# Mutating a minibinder against a phage protein

The target is a phage protein: MSKFNYKVPGDCIQQDIINNVIPETLWQNVYLYLKKLGYNVYAPGQKRNKCTESYVVIKENGVHALVGNISGYKLFDIIVYSPMDQYSTIEFYVENIKEALKKIEDLRPTGNETPSVIDYDVQAYTTSIEYQQFKSLRR

The starting minibinder: SFLLRRLGLTYSAAELHRMSPDEAVEVFREAIRRMGDKEEFFDLFNLGYPPGDQSEEVIRKLADAWDAQ

Co-folded model of the target and the binder:
């Protein structure tokens, strides 16, 4: 166990960090899990250029209290993008992601999904799948 | 956190959230210049400063700053 913390020049191995990070939030857990499965995963606003391969954006939408309760839920959008010339694969891509996400017990589908629409800024078909995490409020 | 310190930062996530988007981008500029892989930079950023509190503008500006160098 080294007592000294120094950086090895030119060899900062972020891949080992990613493989060994213990997620502190559900967002991070989903992010790391999908990346380890080989998906292209981004935060909102990160991917700015033309979509040339399918990818996923994970967006956290805040906590919504249940009426008259001390509990609520935090909403997540799992937003899928696929290149316009690969439209025929988007349903398969989405179903694979949904199946993979079943392993994350805290992340439960709400049943809400958007239809596939075109995002002209990145020239992609996009669809959003809504998930939720139950939260205890005021406790 | 630890991951933000790996990027060479001394600020907490809370301090970064109080900055304007332009101020936050300047804090990360040396890390952007120093690191050779955009995805590795954003892995450290996203795991040290998870989005979900309206940080999309900061992330967008960081991505633009990376692409401009």
């Amino acid at each position: 166990m080294s007592k000294f913390n120094y950086k090895v020049p030119g060899d900062c191995i972020q891949q080992d960090i990613i493989n060994n990070v213990i997620p502190e939030t559900l967002w991070q857990n989903v992010y790391l899990y999908l990346k380890k499965l080989g998906y292209n995963v981004y935060a909102p606003g990160q991917k700015r250029n033309k979509c040339t391969e399918s990818y996923v954006v994970i967006k956290e939408n805040g906590v919504h209290a249940l009426v008259g309760n001390i509990s609520g839920y935090k909403l997540f959008d799992i937003i899928v993008y696929s290149p316009m010339d690969q439209y025929s694969t988007i349903e398969f891509y989405v179903e694979n992601i949904k199946e993979a996400l079943k392993k994350i017990e805290d992340l439960r589908p709400t049943g809400n999904e958007t239809p596939s629409v075109i995002d002209y800024d990145v020239q992609a078909y996009t669809t959003s799948i809504e998930y939720q995490q139950f939260k205890s409020l005021r406790r | 956190s630890f991951l933000l310190r790996r990027l060479g930062l001394t600020y907490s996530a809370a301090e970064l959230h109080r900055m304007s988007p332009d101020e936050a981008v300047e804090v990360f500029r040396e890390a952007i210049r120093r690191m050779g892989d955009k995805e590795e930079f954003f892995d450290l950023f996203n795991l040290g400063y998870p989005p979900g509190d309206q940080s999309e503008e900061v992330i967008r500006k960081l991505a633009d700053a990376w692409d401009a160098q």

Every structure and binding effect described here is a computational prediction, not a measurement.

## 1. Binder Arg6 and Glu56

With arginine 6 to valine and glutamate 56 to alanine, one would expect weaker binding than from the starting design. Position 6 loses its glancing contact with target Ile13, and alanine only grazes target Pro44, where glutamate rested. Shorter side chains probably cover less surface. The start remains the incumbent.

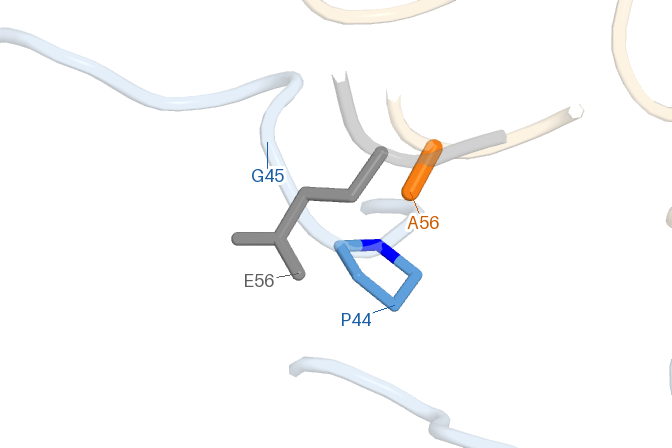
Glutamate 56 to alanine near target Pro44 and Gly45, with the old side chain gray, the new orange and target residues blue. Here and below, any dashes link polar atoms that lie close in one sampled model; the text goes by what most predictions agree on, which may be fewer bonds.

## 2. Binder Leu44 and Ser55

Leucine 44 to glutamine with serine 55 to glutamine is predicted to strengthen binding. Position 44 still lies against target Ile17, while Gln55 reaches target Trp27, which serine did not. That longer reach may help, though neither mutation is tested alone. Both are carried forward.

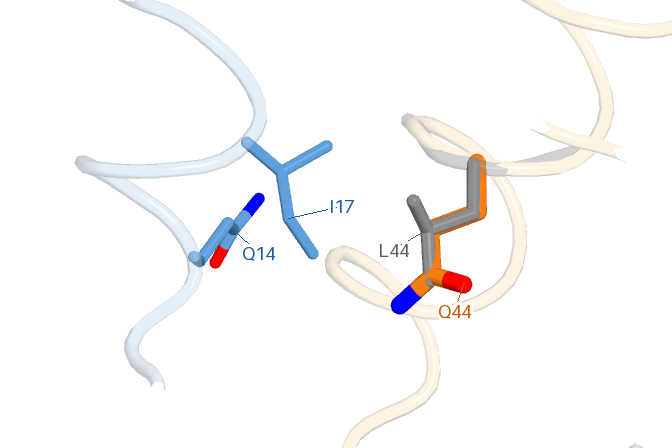
Leucine 44 to glutamine near target Gln14 and Ile17.

## 3. Binder Phe42 and Ile59

Phenylalanine 42 to proline with isoleucine 59 to lysine should, by prediction, bind far less tightly than the incumbent. No reliable complex emerges. Both original residues meet target Gln46, and Ile59 also covers Ala43 and Gly45. Proline may distort the binder's fourth helix, and lysine may bury a charge.

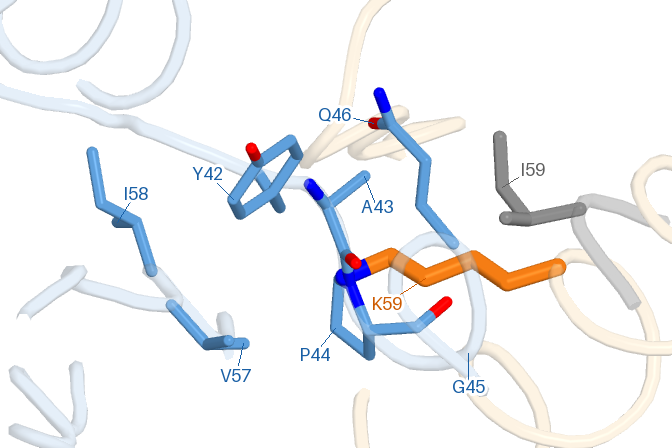
Isoleucine 59 to lysine, overlaid on the incumbent's pose, near target Ala43, Gly45 and Gln46.

## 4. Binder Leu9 and Met35

For leucine 9 to valine with methionine 35 to phenylalanine, the computed verdict is a greatly impaired binder. Its placement is uncertain. Of these two loop residues, Leu9 touched target Phe4 and Met35 had no lasting contact, so any harm at position 35 may be indirect.

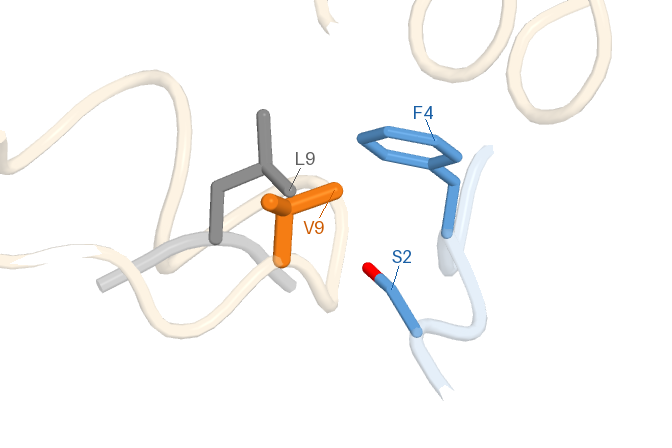
Leucine 9 to valine, overlaid on the incumbent's pose, near target Ser2 and Phe4.

## 5. Binder Asp43 and Pro50

Aspartate 43 to serine and proline 50 to valine: predicted binding deteriorates sharply. The candidate finds no convincing fit. Asp43 hydrogen-bonded to target Gln14 and Tyr31 and paired with Lys35, while Pro50 rested on target Thr25. Serine may fill too little space, and valine may loosen the loop.

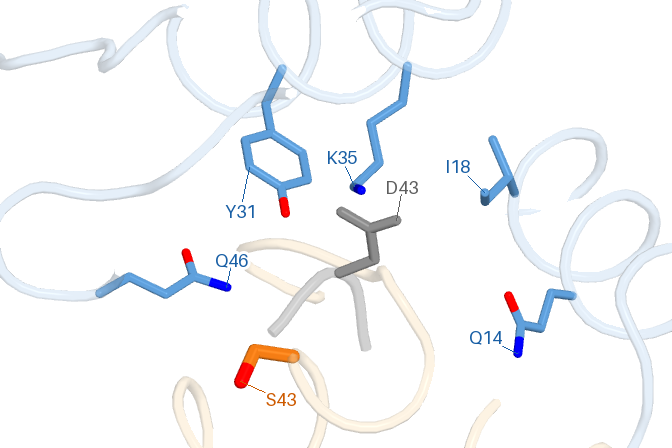
Aspartate 43 to serine near target Gln14, Tyr31 and Lys35.

## 6. Binder Leu9 and Asn46

With leucine 9 to phenylalanine and asparagine 46 to glutamine, modelled binding appears greatly diminished. The new contacts cannot be assigned. Asn46 lay against target Trp27 and Tyr31 and hydrogen-bonded to Gln28, Tyr31 and Gln46. An extra methylene could misplace its amide, though the bulkier residue 9 may also contribute.

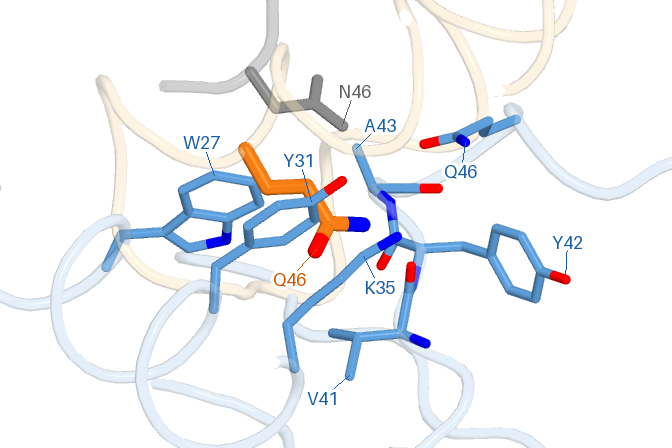
Asparagine 46 to glutamine, overlaid on the incumbent's pose, near target Trp27, Tyr31 and Gln46.

## 7. Binder Met35 and Glu56

From methionine 35 to tyrosine with glutamate 56 to asparagine, one would expect much weaker binding. Tyr35 reaches target Val8 and Asn56 retains target Pro44. However, binder Asn46 loses its backbone hydrogen bond to target Gln28, and binder Pro51 leaves target Trp27 and Glu60. These losses plausibly outweigh the added contact.

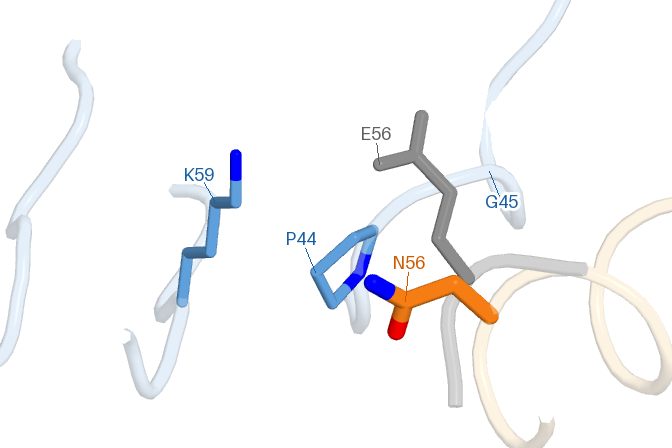
Glutamate 56 to asparagine near target Pro44 and Lys59.

## 8. Binder Met35 and Asp43

Methionine 35 to leucine with aspartate 43 to tyrosine is predicted to weaken binding greatly. No dependable arrangement results. Tyrosine may crowd the space aspartate occupied beside target Tyr31 and Lys35. Yet this is also the third Met35 replacement to accompany a large loss, suggesting that methionine supports the binder's fold.

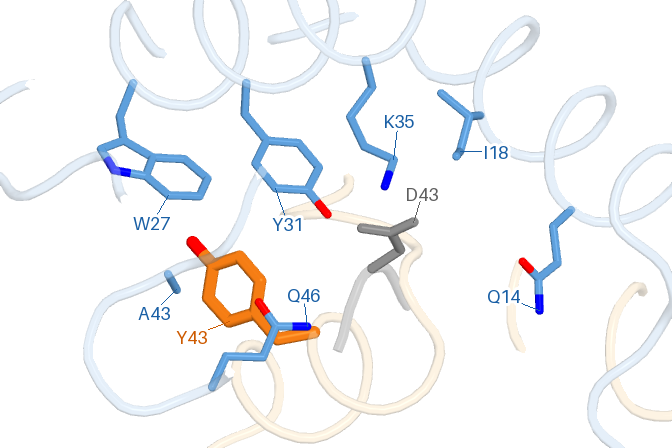
Aspartate 43 to tyrosine near target Gln14, Tyr31 and Lys35.

## 9. Binder Leu9 and Glu40

Leucine 9 to valine with glutamate 40 to threonine should give tighter computed binding. Val9 releases target Phe4, position 40 shifts from target Gln14 to Ile13, and binder Arg6 gains a salt bridge to target Asp16. Threonine's methyl group may suit the nonpolar isoleucine. Both mutations are kept, and valine's acceptability here casts suspicion on binder Phe35 in candidate 4.

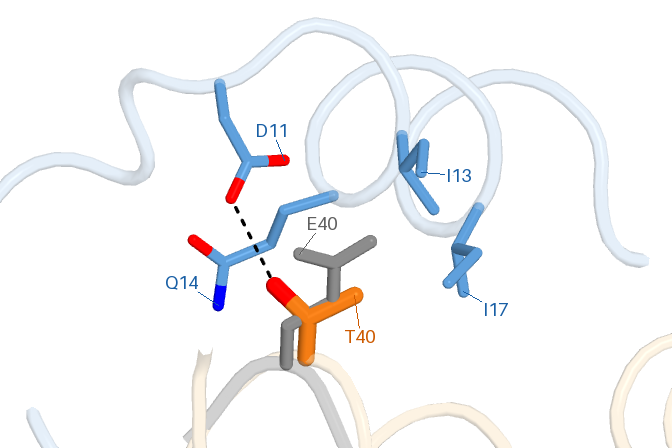
Glutamate 40 to threonine near target Ile13 and Gln14.

## 10. Binder Asp37 and Glu39

For aspartate 37 to asparagine with glutamate 39 to aspartate, the predicted verdict is a severely impaired binder. Its position on the target is unresolved. Asp37 had no persistent contact, but Glu39 hydrogen-bonded to target Gln14 and formed a salt bridge with Lys35. Aspartate preserves the charge but may lack the reach.

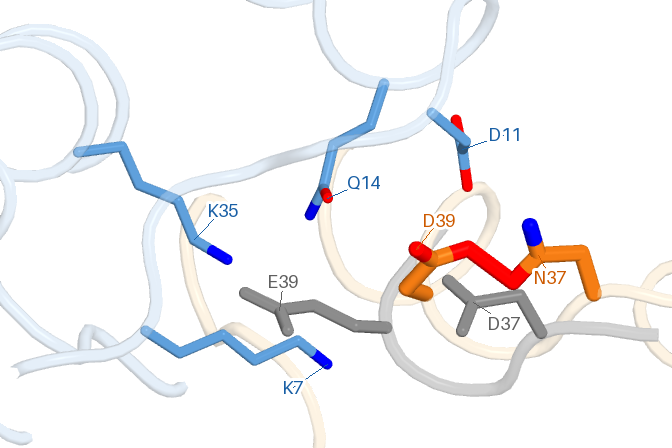
Glutamate 39 to aspartate and aspartate 37 to asparagine, overlaid on the incumbent's pose, near target Gln14 and Lys35.

## 11. Binder Asn46 and Asp64

Asparagine 46 to glutamate and aspartate 64 to glutamate: modelled binding falls steeply. No credible complex forms. Glutamate is longer than asparagine and lacks its side-chain hydrogen-bond donor, probably a poor match for target Tyr31 and Gln46. Lengthening binder Asp64 could also disturb its salt bridge to target Arg48.

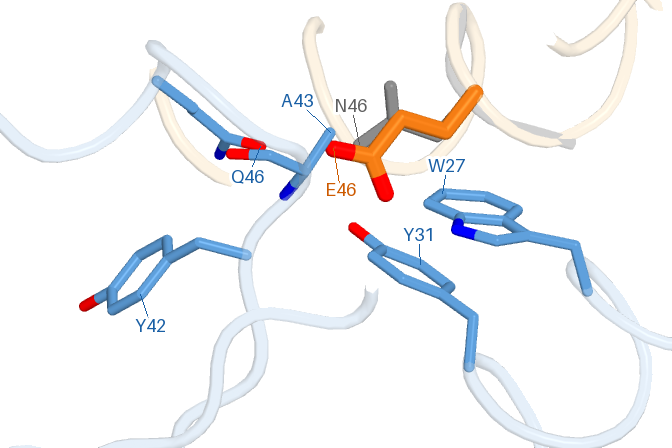
Asparagine 46 to glutamate, overlaid on the incumbent's pose, near target Trp27, Tyr31 and Gln46.

## 12. Binder Thr40 and Phe42

With threonine 40 to glutamine and phenylalanine 42 to glutamine, predicted binding appears much reduced. Gln40 trades target Ile13 for Gln14 and a hydrogen bond to Asp11. Gln42 still meets target Gln46, but binder Arg6 loses its salt bridge. The new hydrogen bond may not repay the lost nonpolar contact.

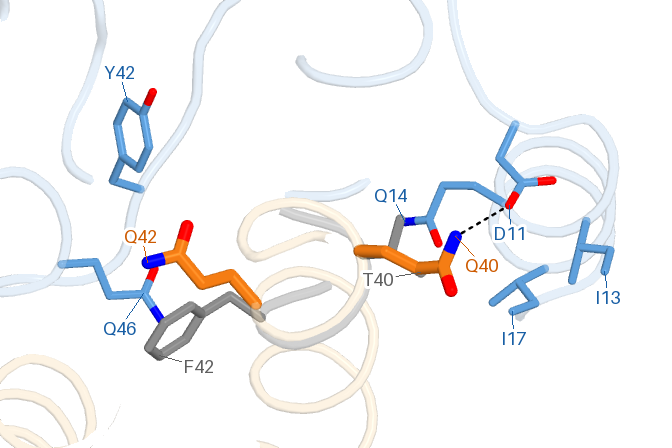
Threonine 40 and phenylalanine 42, each to glutamine, near target Asp11, Ile13 and Gln46.

## 13. Binder Leu47 and Tyr49

After leucine 47 to lysine and tyrosine 49 to phenylalanine, one would expect far weaker binding. The candidate cannot be placed reliably. Leu47 nestled among target Val21, Gln28, Tyr31 and Leu32, whereas Tyr49 only brushed target Gln28. A charge in that largely hydrophobic patch is the likelier cause.

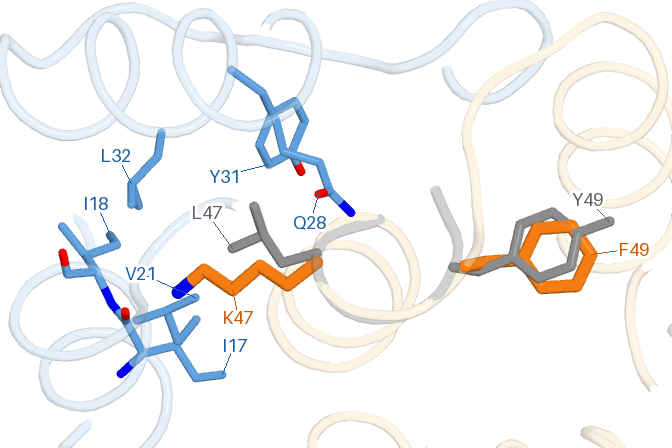
Leucine 47 to lysine and tyrosine 49 to phenylalanine, overlaid on the incumbent's pose, near target Val21, Gln28 and Leu32.

## 14. Binder Ala24 and Asp43

Alanine 24 to valine with aspartate 43 to isoleucine is predicted to strengthen binding. Position 24 has no regular target contact before or after. Ile43 gives up aspartate's hydrogen bonds and salt bridge but fits against target Gln14, Ile17 and Lys35, while binder Asp37 and Thr40 gain hydrogen bonds to Gln14. Compact nonpolar packing can apparently replace the charge pair. This candidate becomes the incumbent.

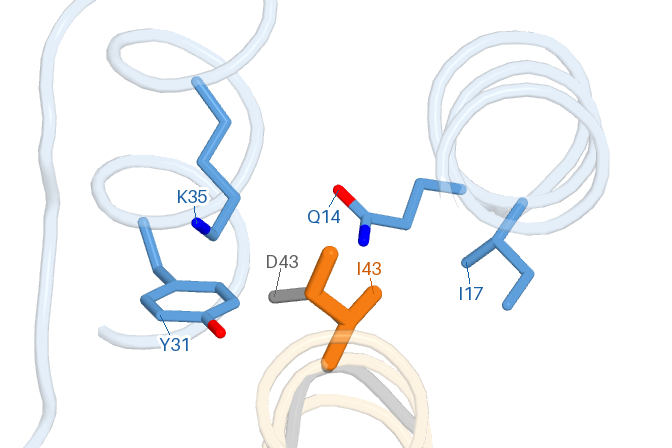
Aspartate 43 to isoleucine near target Gln14, Ile17 and Lys35.

## 15. Binder Arg6 and Phe42

Arginine 6 to glutamate with phenylalanine 42 to glutamine should give far weaker computed binding. The bound geometry is uncertain. Arg6 skimmed target Ile13, Asp16 and Ile17, so glutamate may be repelled by that aspartate. Removing the ring at binder position 42 again accompanies a large loss.

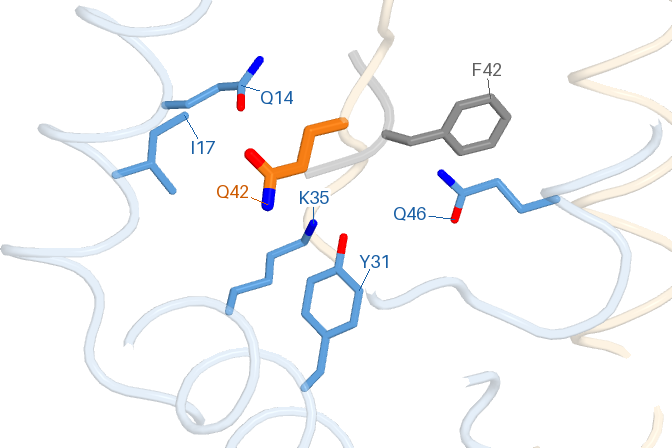
Phenylalanine 42 to glutamine, overlaid on the incumbent's pose, near target Tyr31 and Gln46.

## 16. Binder Arg34 and Tyr49

For arginine 34 to glutamine with tyrosine 49 to asparagine, the computed verdict is an impaired binder. Position 34 engages the target in neither form, and position 49 loses only a faint touch on target Gln28. The contacts do not explain this result.

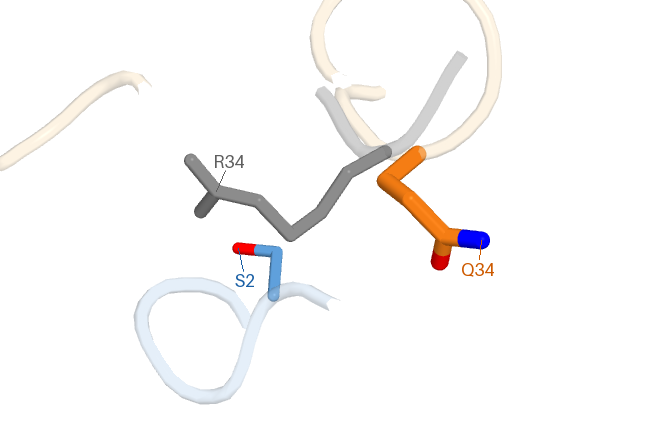
Arginine 34 to glutamine, shown with target Ser2.

## 17. Binder Pro51 and Ile59

Proline 51 to isoleucine and isoleucine 59 to threonine: predicted binding deteriorates. Ile51 keeps proline's contacts with target Trp27 and Glu60, but Thr59 loses target Ala43 and Gly45, and binder Arg60 loses a backbone hydrogen bond to target Arg48. Smaller, more polar threonine probably covers this target loop less well.

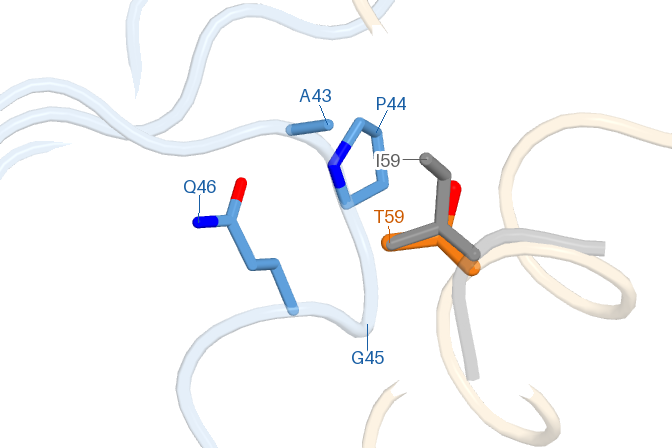
Isoleucine 59 to threonine near target Ala43, Pro44, Gly45 and Gln46.

## What the predictions favor

Candidate 14 is the best overall, with predicted binding far stronger than the start. It carries the mutations to Val9, Val24, Thr40, Ile43, Gln44 and Gln55.

Its sequence: SFLLRRLGVTYSAAELHRMSPDEVVEVFREAIRRMGDKETFFIQFNLGYPPGDQQEEVIRKLADAWDAQ

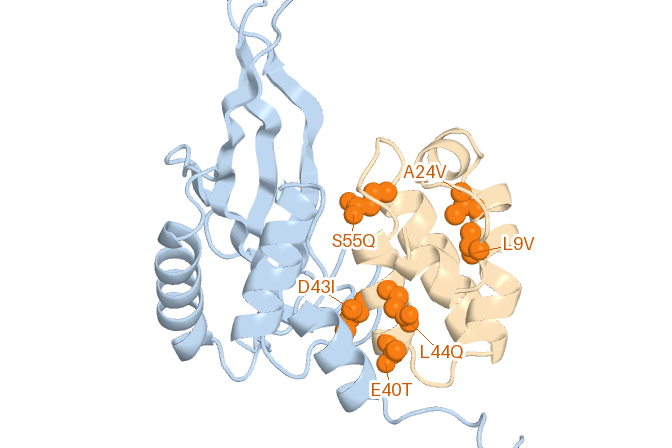
The final complex, target pale blue and binder pale orange, with side chains that differ from the start as orange spheres.

The binder's fourth helix carries much of the interface. There the predictions favor a short neutral amide at 46 against target Trp27 and Tyr31, leucine at 47 against target Val21 and Leu32, and phenylalanine at 42 against target Gln46. They also favor a long acid at 39 for target Lys35, and compact, branched side chains at 40 and 43 for target Ile13 and Ile17.

In the fifth helix, they favor glutamine at 55 reaching target Trp27, isoleucine at 59 over the target's Ala43 to Gln46 loop, and acids at 56 and 64 facing target Lys59 and Arg48.

The predictions discourage lysine at binder positions 47 and 59, longer side chains at 46, serine or tyrosine at 43, and replacing Arg6, Met35, Tyr49 or the loop prolines 50 and 51. Because the mutations come in pairs, each single-position preference remains an inference.